# Fitting a minibinder to a PAS domain helix

A protein surface made of alanines, leucines and a tryptophan offers few hydrogen bonds to steer a partner into place. A binder has to match its shape while accommodating the charges around it. This site, on a PAS fold-4 domain-containing protein from Gammaproteobacteria, posed that problem: a largely nonpolar stretch of helix with an arginine at either end.

Target sequence: MHPLDEALSRLSATVAEAKESARHSRETALLVALRAWMDCRSTPAWLKSPDAREMLYINPAYTRQFGITYPGYGGQPDSAVWDDDTAAAFCKNDLRVLAANTEMEFIEDVGGIMYRVRKWPAAIDGVVLGVAGECLEPVNAGH

Starting minibinder, 63 residues: SEEERLLKDELAEFLVILFARMTEAEARRAFEVVNRYLAANGYRRFSEETYREIVRRARERRR

Co-folded model of the target and the binder:
């Protein structure tokens, strides 16, 4: 083996490791920043997995408003804590956000109260890391 | 460390984006959450100078 070939191979591997580390740091930074934003909200806010099948995080306001705690919901589908019709409606809207790849606003029925809900893809360089959401004010009484 | 520097540089960029959509009170709380995360993971906290720079940059984005 030529010594130069071995040296170039080592350098190439080191560069690949550095690029992977930088991408991981950037993804971690986005998730930390998003967590910080969610924790500062007085309104329910959350993050779902990139395929919208699992809840990754709910903020304290989510627990205060809906009585649902993170240990019972983290890593679980919406049907673990919401009835099947409610969970299906949430998932339908989450999938629309993923398909459109943009922020969208919905009216969602949560326990008989209609809420304005904002959802968006949490993404870096076109890679979706999750589907984020915030439950805004309820709309007028009635359906 | 190099990992710390890379992480903190990226965090600062995301905070500029976030603070542009936040009140000052919300931004201050979010900054504190980020600093608690940094300290819990063995990193040095962001300084107040960094906070002021992020806020300054965020205000420029609002324009």
């Amino acid at each position: 083996m030529h010594p130069l070939d071995e040296a170039l191979s080592r350098l190439s591997a080191t560069v690949a490791e550095a690029k992977e580390s930088a991408r991981h740091s950037r993804e971690t930074a986005l998730l930390v920043a998003l967590r910080a934003w969610m924790d500062c909200r007085s309104t329910p806010a959350w993050l779902k997995s990139p395929d919208a099948r699992e809840m990754l995080y709910i903020n304290p306001a989510y627990t205060r408003q809906f009585g649902i705690t993170y240990p019972g919901y983290g890593g679980q589908p919406d049907s673990a804590v919401w009835d099947d019709d409610t969970a299906a409606a949430f998932c339908k809207n989450d999938l629309r956000v993923l398909a459109a790849n943009t922020e969208m606003e919905f009216i969602e029925d949560v326990g008989g109260i209609m809420y304005r809900v904002r959802k968006w893809p949490a993404a870096i360089d076109g890679v979706v890391l999750g589907v984020a959401g915030e439950c805004l004010e309820p709309v007028n009484a009635g359906h | 460390s190099e990992e710390e520097r890379l992480l903190k540089d990226e965090l600062a960029e995301f905070l500029v984006i976030l603070f542009a959509r936040m009140t000052e009170a919300e931004a201050r709380r979010a900054f504190e959450v980020v600093n608690r995360y940094l300290a819990a993971n063995g990193y040095r906290r962001f300084s107040e100078e960094t906070y002021r720079e992020i806020v300054r940059r965020a205000r420029e984005r609002r324009r």

None of these binders was made or assayed, so every structure and outcome is a computational prediction.

The starting design laid two helices against the site. Its first contributed Leu7, Glu10, Leu11, Phe14 and Leu18, a loop supplied Met22, and its second added Glu26, Ala30, Val33 and Tyr37. Each candidate was built from the incumbent, the best design so far, and compared with it. All mutations were in the binder.

## p.Glu26Tyr and p.Tyr37Gln

Together, p.Glu26Tyr and p.Tyr37Gln probably left the binder holding the target less tightly. Binder Glu26 had formed a salt bridge with target Arg41 and touched Cys40, while binder Tyr37 had rested on target Val32. The candidate could not be placed reliably. Losing either the charge or the ring could have been responsible.

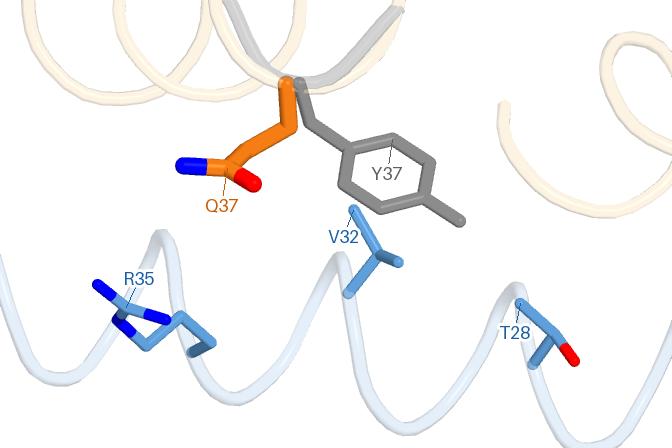
The p.Tyr37Gln mutation, overlaid on the earlier pose near target Thr28, Val32 and Arg35, with the old side chain gray, the new one orange and target residues blue. The close-ups each come from a single predicted structure, whose polar contacts are dashed; the text counts only contacts that most of the models share.

## p.Glu10Leu

With p.Glu10Leu, the binder was predicted to bind more weakly than the incumbent. Binder Glu10 had lain against target Arg26 and paired with its charge. Leucine cannot make that salt bridge, and no dependable pose emerged, suggesting that this starting arrangement relied on a polar contact there.

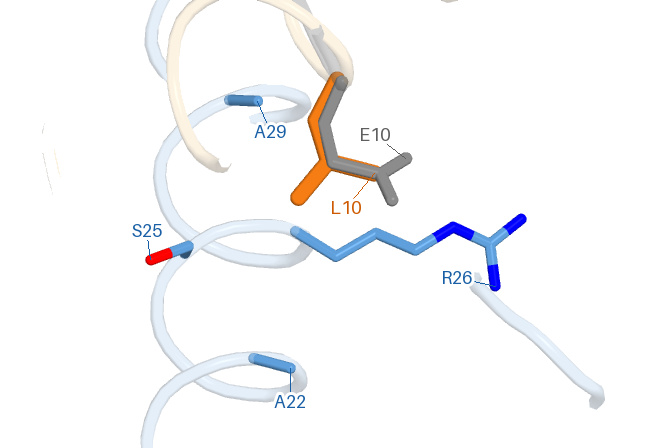
The p.Glu10Leu mutation, overlaid on the earlier pose near target Ser25, Arg26 and Ala29.

## p.Glu3Leu and p.Met22Pro

The variant carrying p.Glu3Leu and p.Met22Pro performed worse than the incumbent in the prediction. Binder Glu3 had only grazed target Ser25, whereas binder Met22 had leaned on target Trp37. The new pose was uncertain. Proline, which shortens the side chain and constrains the backbone, was the likelier culprit, though it was not tried alone.

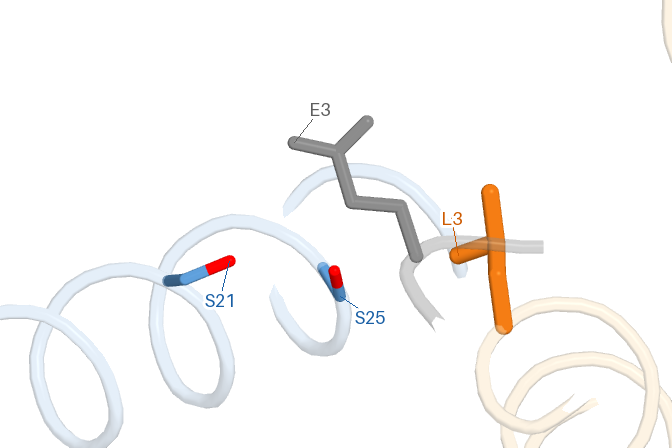
The p.Glu3Leu mutation, overlaid on the earlier pose near target Ser21 and Ser25.

## p.Arg29Lys and p.Ala30Arg

Combining p.Arg29Lys and p.Ala30Arg gave a binder expected to bind less tightly. Binder Arg29 had brushed target Cys40, and binder Ala30 had sat against target Ala36. No clear docking position was found. The lysine preserved a charge at the margin, but the arginine put a long, charged group into a close nonpolar contact, a plausible mismatch.

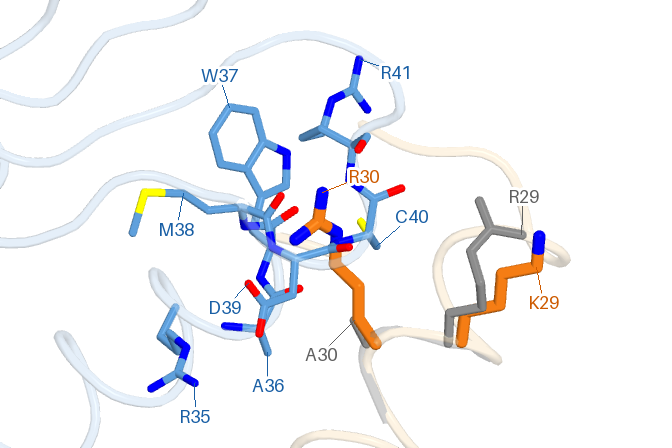
The p.Ala30Arg and p.Arg29Lys mutations, overlaid on the earlier pose near target Ala36, Trp37 and Cys40.

## p.Leu11Gln and p.Glu26Lys

The pair p.Leu11Gln and p.Glu26Lys probably loosened the binder's grip. Binder Leu11 had covered target Ala29 and Val32, neither of which offers glutamine a polar side chain. The lysine reversed the charge that had attracted target Arg41. Either change could explain why the complex had no well-defined pose.

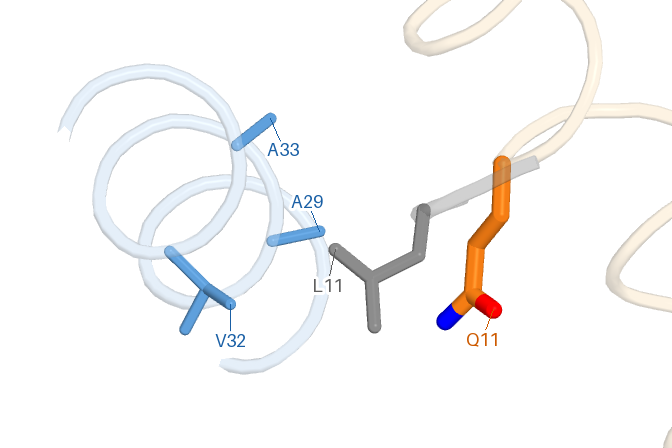
The p.Leu11Gln mutation, overlaid on the earlier pose near target Ala29, Val32 and Ala33.

## p.Glu3Leu and p.Glu10Asn

With p.Glu3Leu and p.Glu10Asn, predicted binding was about as strong as the incumbent's. Binder Leu3 just reached target Ser21 and Ser25. Binder Asn10 stayed against target Arg26, replacing the salt bridge with a hydrogen bond, while binder Glu13 took up a salt bridge to that arginine. Those substitutes may have preserved the balance. The starting design remained the incumbent.

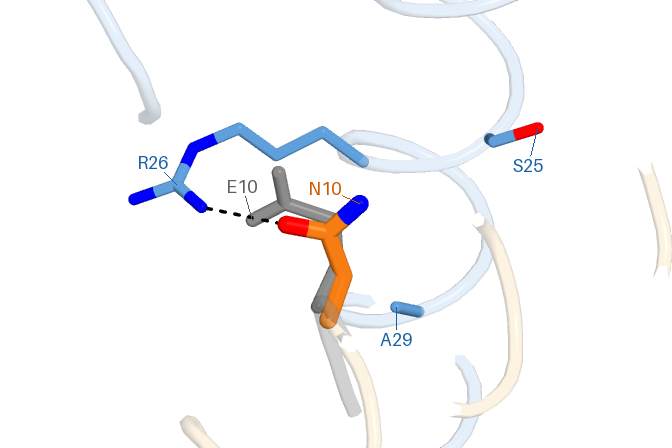
The p.Glu10Asn mutation beside target Ser25, Arg26 and Ala29.

## p.Ala30Val

The p.Ala30Val variant performed far better than the incumbent in the prediction. Binder Val30 touched target Ala36, as alanine had, but the whole pose shifted. Binder Leu7 left target Thr28 and gained Ser25 and Arg26. Binder Glu10 moved onto target Leu30, keeping its salt bridge to Arg26 but no longer lying against it, and binder Leu11 left target Val32.

Two extra methyl groups apparently helped the helices settle into a better fit. This candidate became the incumbent, and subsequent ones inherited Val30.

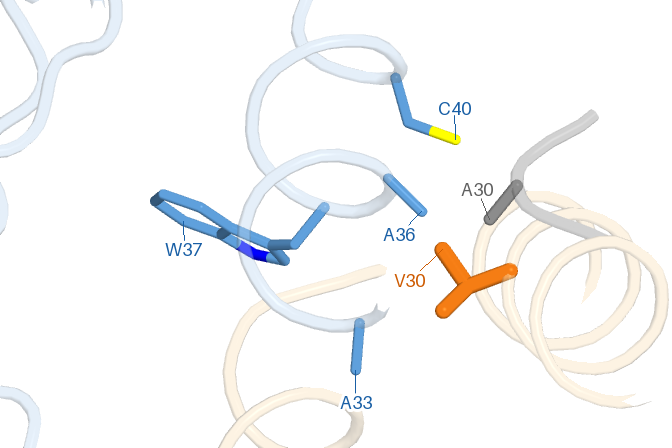
The p.Ala30Val mutation beside target Ala33, Ala36, Trp37 and Cys40.

## p.Phe14Ala and p.Glu26Asn

Introducing p.Phe14Ala and p.Glu26Asn gave a binder expected to bind much less tightly. In the new incumbent, binder Phe14 had nestled among target Leu30, Leu34, Ile124 and Leu129, a hydrophobic cluster that alanine is too small to fill. Asparagine also removed the charge paired with target Arg41. The pose became unreliable, and the two losses could not be separated.

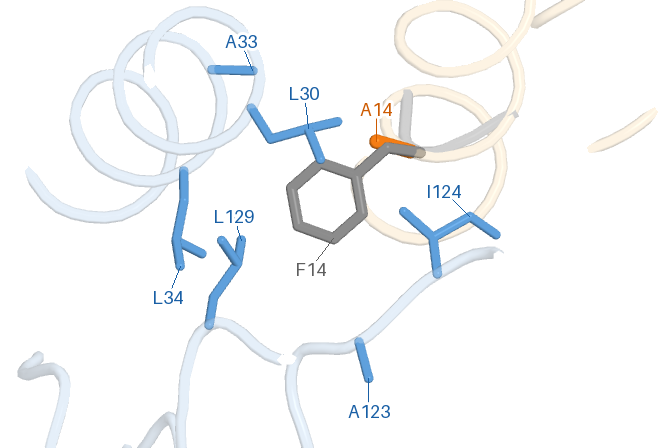
The p.Phe14Ala mutation, overlaid on the earlier pose near target Leu30, Leu34, Ile124 and Leu129.

## p.Leu18Ile and p.Glu26Asn

Together, p.Leu18Ile and p.Glu26Asn probably weakened binding greatly, leaving no trustworthy pose. Binder Leu18 had fitted against target Ala33, Leu34, Trp37 and Trp120. Isoleucine is equally large but branches nearer the backbone, which may have spoiled that fit. The salt bridge to target Arg41 was also forfeited, so shape alone could not be blamed.

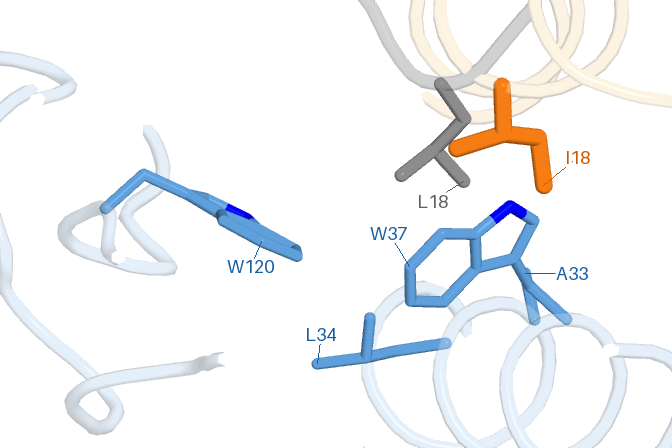
The p.Leu18Ile mutation beside target Ala33, Leu34, Trp37 and Trp120.

## p.Phe14Tyr and p.Tyr37Ser

With p.Phe14Tyr and p.Tyr37Ser, the binder was predicted to bind far more weakly, and its placement was unresolved. The first mutation added a hydroxyl to a ring surrounded by the target's leucines and Ile124. The second removed the ring that had covered target Thr28, Ala29 and Val32. Both plausibly harmed nonpolar packing.

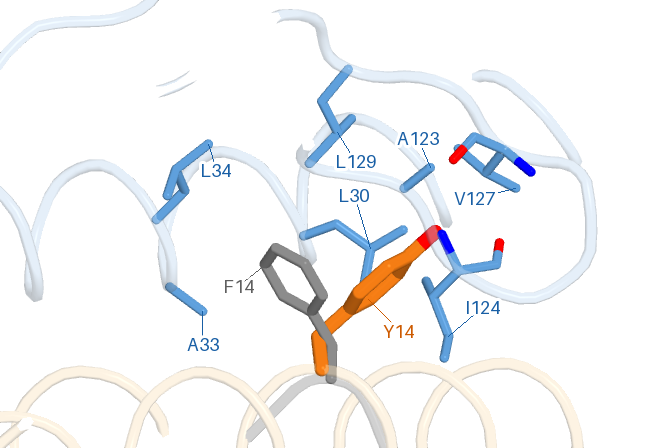
The p.Phe14Tyr mutation, overlaid on the earlier pose near target Leu30, Leu34, Ile124 and Leu129.

## p.Tyr37Phe

The p.Tyr37Phe variant fared far worse than the incumbent in the prediction. Binder Phe37 still met target Thr28, Ala29 and Val32, and the only contact lost was between binder Glu10 and target Leu30. The missing hydroxyl evidently mattered, but the contacts did not explain so large a drop.

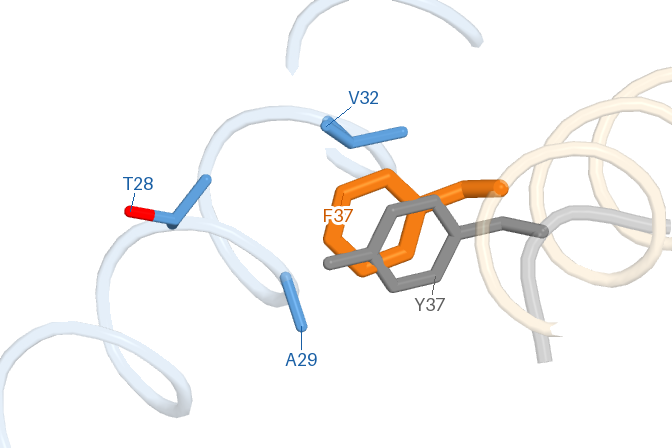
The p.Tyr37Phe mutation beside target Thr28, Ala29 and Val32.

## p.Glu10Arg and p.Ile17Met

The binder bearing p.Glu10Arg and p.Ile17Met was expected to bind less tightly. Binder Glu10 had paired with target Arg26 but also sat near the like charge of Asp125. Arg10 instead bridged to target Asp125 and touched Ile124, giving up Arg26 and Leu30. Binder Met17 made firmer contact with target Trp120 than isoleucine had, and binder Leu6 reached target Arg26.

However, binder Glu13 and Phe14 both lost target Ile124. The new salt bridge may not have repaid that disturbance.

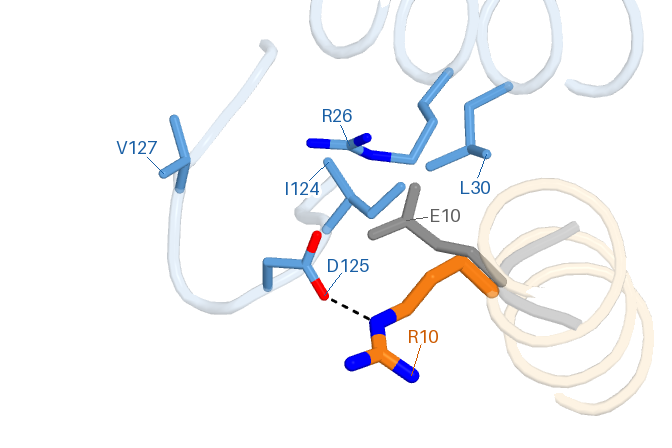
The p.Glu10Arg mutation beside target Arg26, Leu30, Ile124 and Asp125.

## p.Tyr37Gln

On its own, p.Tyr37Gln probably left the binder holding the target much less tightly. Glutamine kept a polar tip but lacked the broad ring that had covered target Thr28, Ala29 and Val32, and no convincing pose formed. Alongside the phenylalanine result, this suggested that neither polarity nor a ring alone could replace tyrosine.

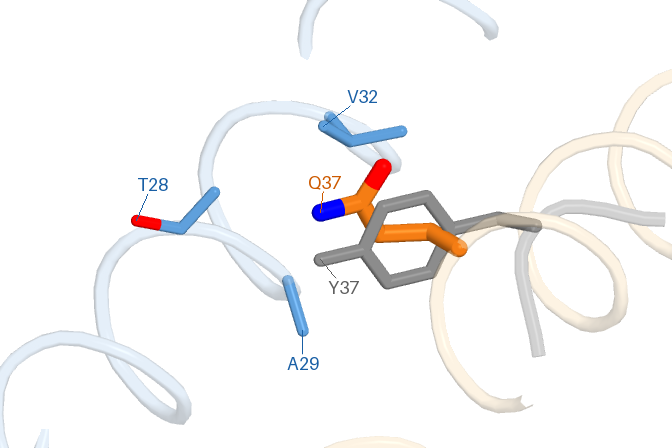
The p.Tyr37Gln mutation beside target Thr28, Ala29 and Val32.

## p.Glu10Leu and p.Glu24Asp

With p.Glu10Leu and p.Glu24Asp, the binder was predicted to bind more strongly than the incumbent. Binder Leu10 gave up the salt bridge but nestled against target Arg26, Leu30, Ile124 and Asp125, and the repulsion from Asp125 disappeared. Binder position 24 made no lasting target contact with either side chain. Leucine was thus the likelier contributor, although the pair was not separated in this background.

The same leucine had hurt the starting design. The shift brought by Val30 had apparently moved position 10 into surroundings that suited a hydrophobic residue. Both mutations were carried forward in the new incumbent.

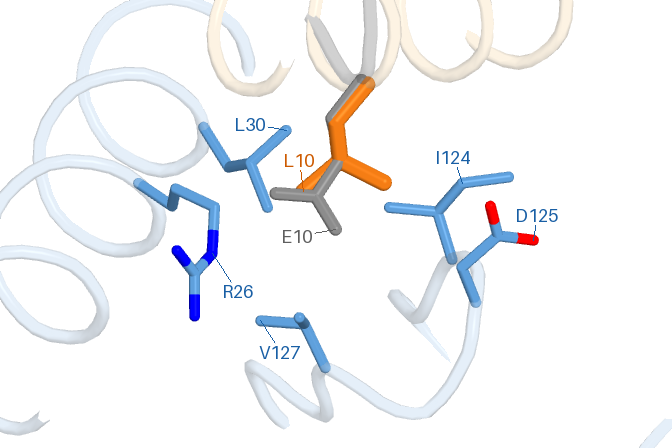
The p.Glu10Leu mutation beside target Arg26, Leu30, Ile124 and Asp125.

## p.Leu18Phe

The p.Leu18Phe variant performed far worse in the prediction and had no settled pose. Binder Leu18 had occupied the space bounded by target Ala33, Leu34, Trp37 and Trp120. An aromatic ring might seem a natural partner for two tryptophans, but it was probably too bulky or rigid for this space.

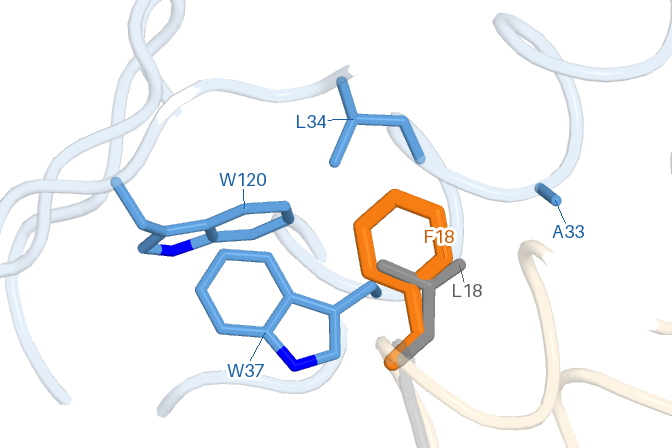
The p.Leu18Phe mutation, overlaid on the earlier pose near target Ala33, Leu34, Trp37 and Trp120.

## p.Leu10Met and p.Phe14Tyr

Pairing p.Leu10Met with p.Phe14Tyr gave a binder expected to bind much less tightly. Binder Met10 retained only target Arg26. Binder Tyr14 kept target Leu30 and Ile124 and gained Ala33, but lost Leu34 and Leu129. The pose shifted, with binder Leu7 trading target Arg26 for Thr28, and binder Leu11 trading target Leu30 for Val32 and Ala33. Binder Glu13 lost target Ile124.

This partly resembled the starting arrangement, as though the first helix had backed away from the hydrophobic cluster. Either mutation could have driven it.

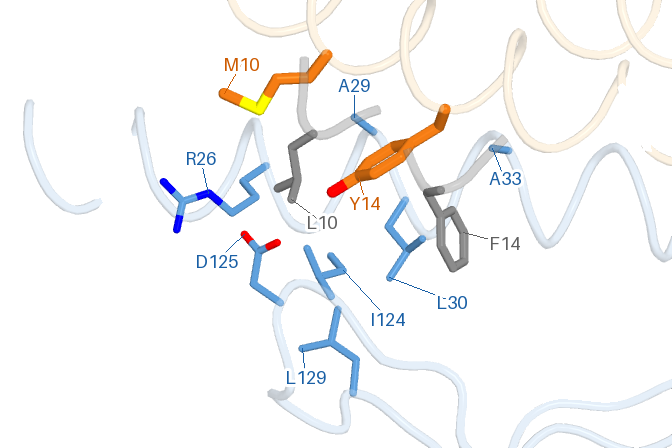
The p.Phe14Tyr and p.Leu10Met mutations beside target Arg26, Leu30, Ala33, Ile124 and Leu129.

## p.Leu7Val and p.Met22Leu

Together, p.Leu7Val and p.Met22Leu probably cost the binder much of its grip. Binder Leu7 had reached target Ser25, Arg26 and Ala29, and binder Met22 had spanned target Trp37 and Cys40. The pose could no longer be assigned. Both replacements were hydrophobic but shorter, so lost reach at either position was a plausible cause.

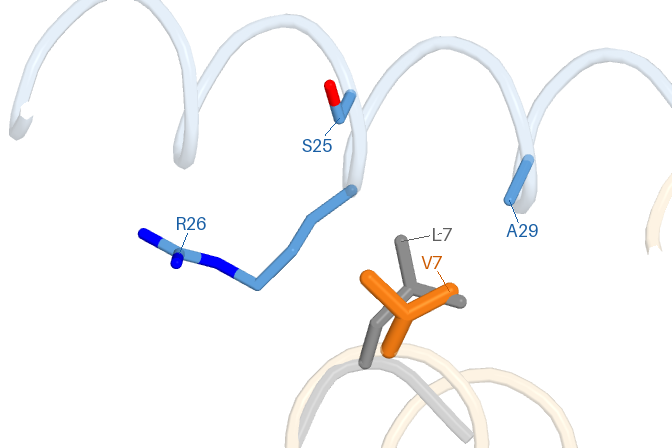
The p.Leu7Val mutation, overlaid on the earlier pose near target Ser25, Arg26 and Ala29.

## p.Leu18Gln

With p.Leu18Gln, predicted binding was far weaker and the docking position doubtful. Glutamine brought an amide to the nonpolar space among target Ala33, Leu34, Trp37 and Trp120, where shedding water would probably be costly. Taken with the other substitutions here, it suggested a need for both leucine's shape and its hydrophobicity.

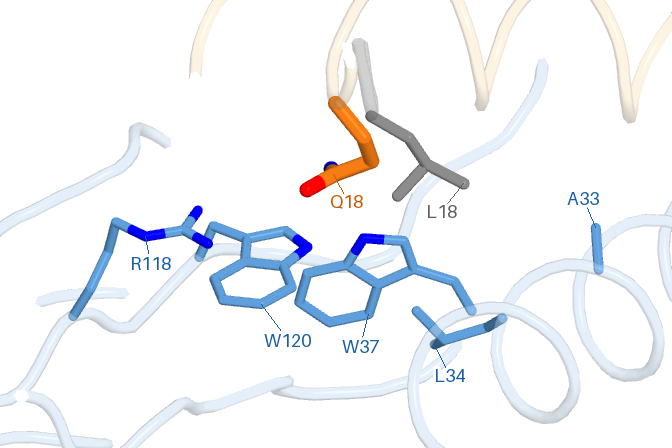
The p.Leu18Gln mutation beside target Ala33, Leu34, Trp37 and Trp120.

## p.Arg21Leu

The p.Arg21Leu variant did far worse than the incumbent in the prediction, yielding no credible pose. Binder Arg21 had lain along target Trp37 and Trp120 while forming a salt bridge with Glu103. Arginine can cover aromatic surface and still deliver a charge beyond it. Leucine presumably lacked both the reach and the charge required.

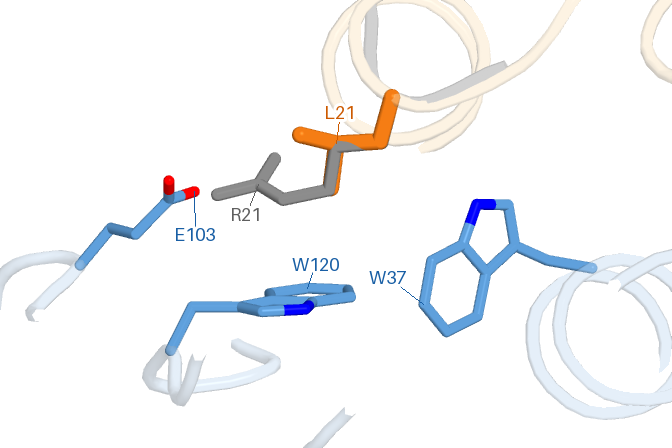
The p.Arg21Leu mutation, overlaid on the earlier pose near target Trp37, Glu103 and Trp120.

## The resulting design and what the target favors

The best design carried p.Glu10Leu, p.Glu24Asp and p.Ala30Val. It was predicted to bind far better than the start, with a confidently modelled interface.

Final sequence: SEEERLLKDLLAEFLVILFARMTDAEARRVFEVVNRYLAANGYRRFSEETYREIVRRARERRR

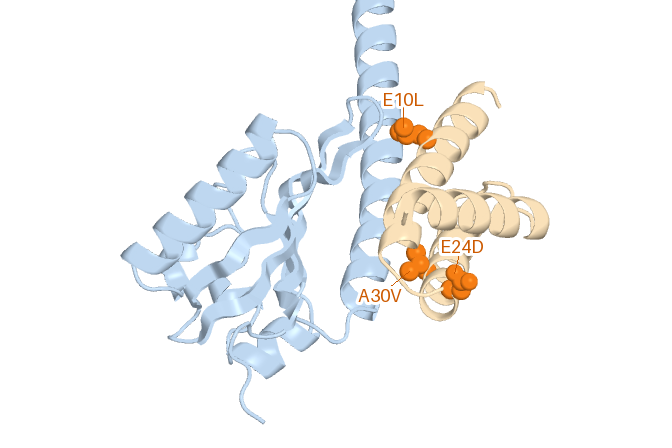
The whole final complex, with the target pale blue, the binder pale orange and side chains that differ from the start as orange spheres.

The predictions favored a closely fitted hydrophobic stripe on the binder's first helix. Leu7 and Leu11 covered the target around Ala29, Phe14 engaged target Leu30, Leu34, Ile124 and Leu129, and Leu18 fitted beside target Trp37 and Trp120. Binder position 10 favored leucine only in the shifted pose, where it could reach target Leu30 and Ile124.

On the second helix, the preference was for a compact, branched Val30 against target Ala36, accompanied by binder Val33 and Val34, and for an intact Tyr37 over target Thr28, Ala29 and Val32. Charge suited the rim, where binder Arg21 paired with target Glu103 and binder Glu26 with target Arg41. The case for Glu26, like those for Leu7, Leu11, Phe14 and the loop's Met22, rested on contacts and paired mutations.

The predictions argued against polar groups in the hydrophobic core, a bulkier residue at binder position 18, and removal of Arg21's charged side chain or Tyr37's hydroxyl. Above all, they favored exact shape over chemical similarity, with each side chain judged in the pose it actually occupied.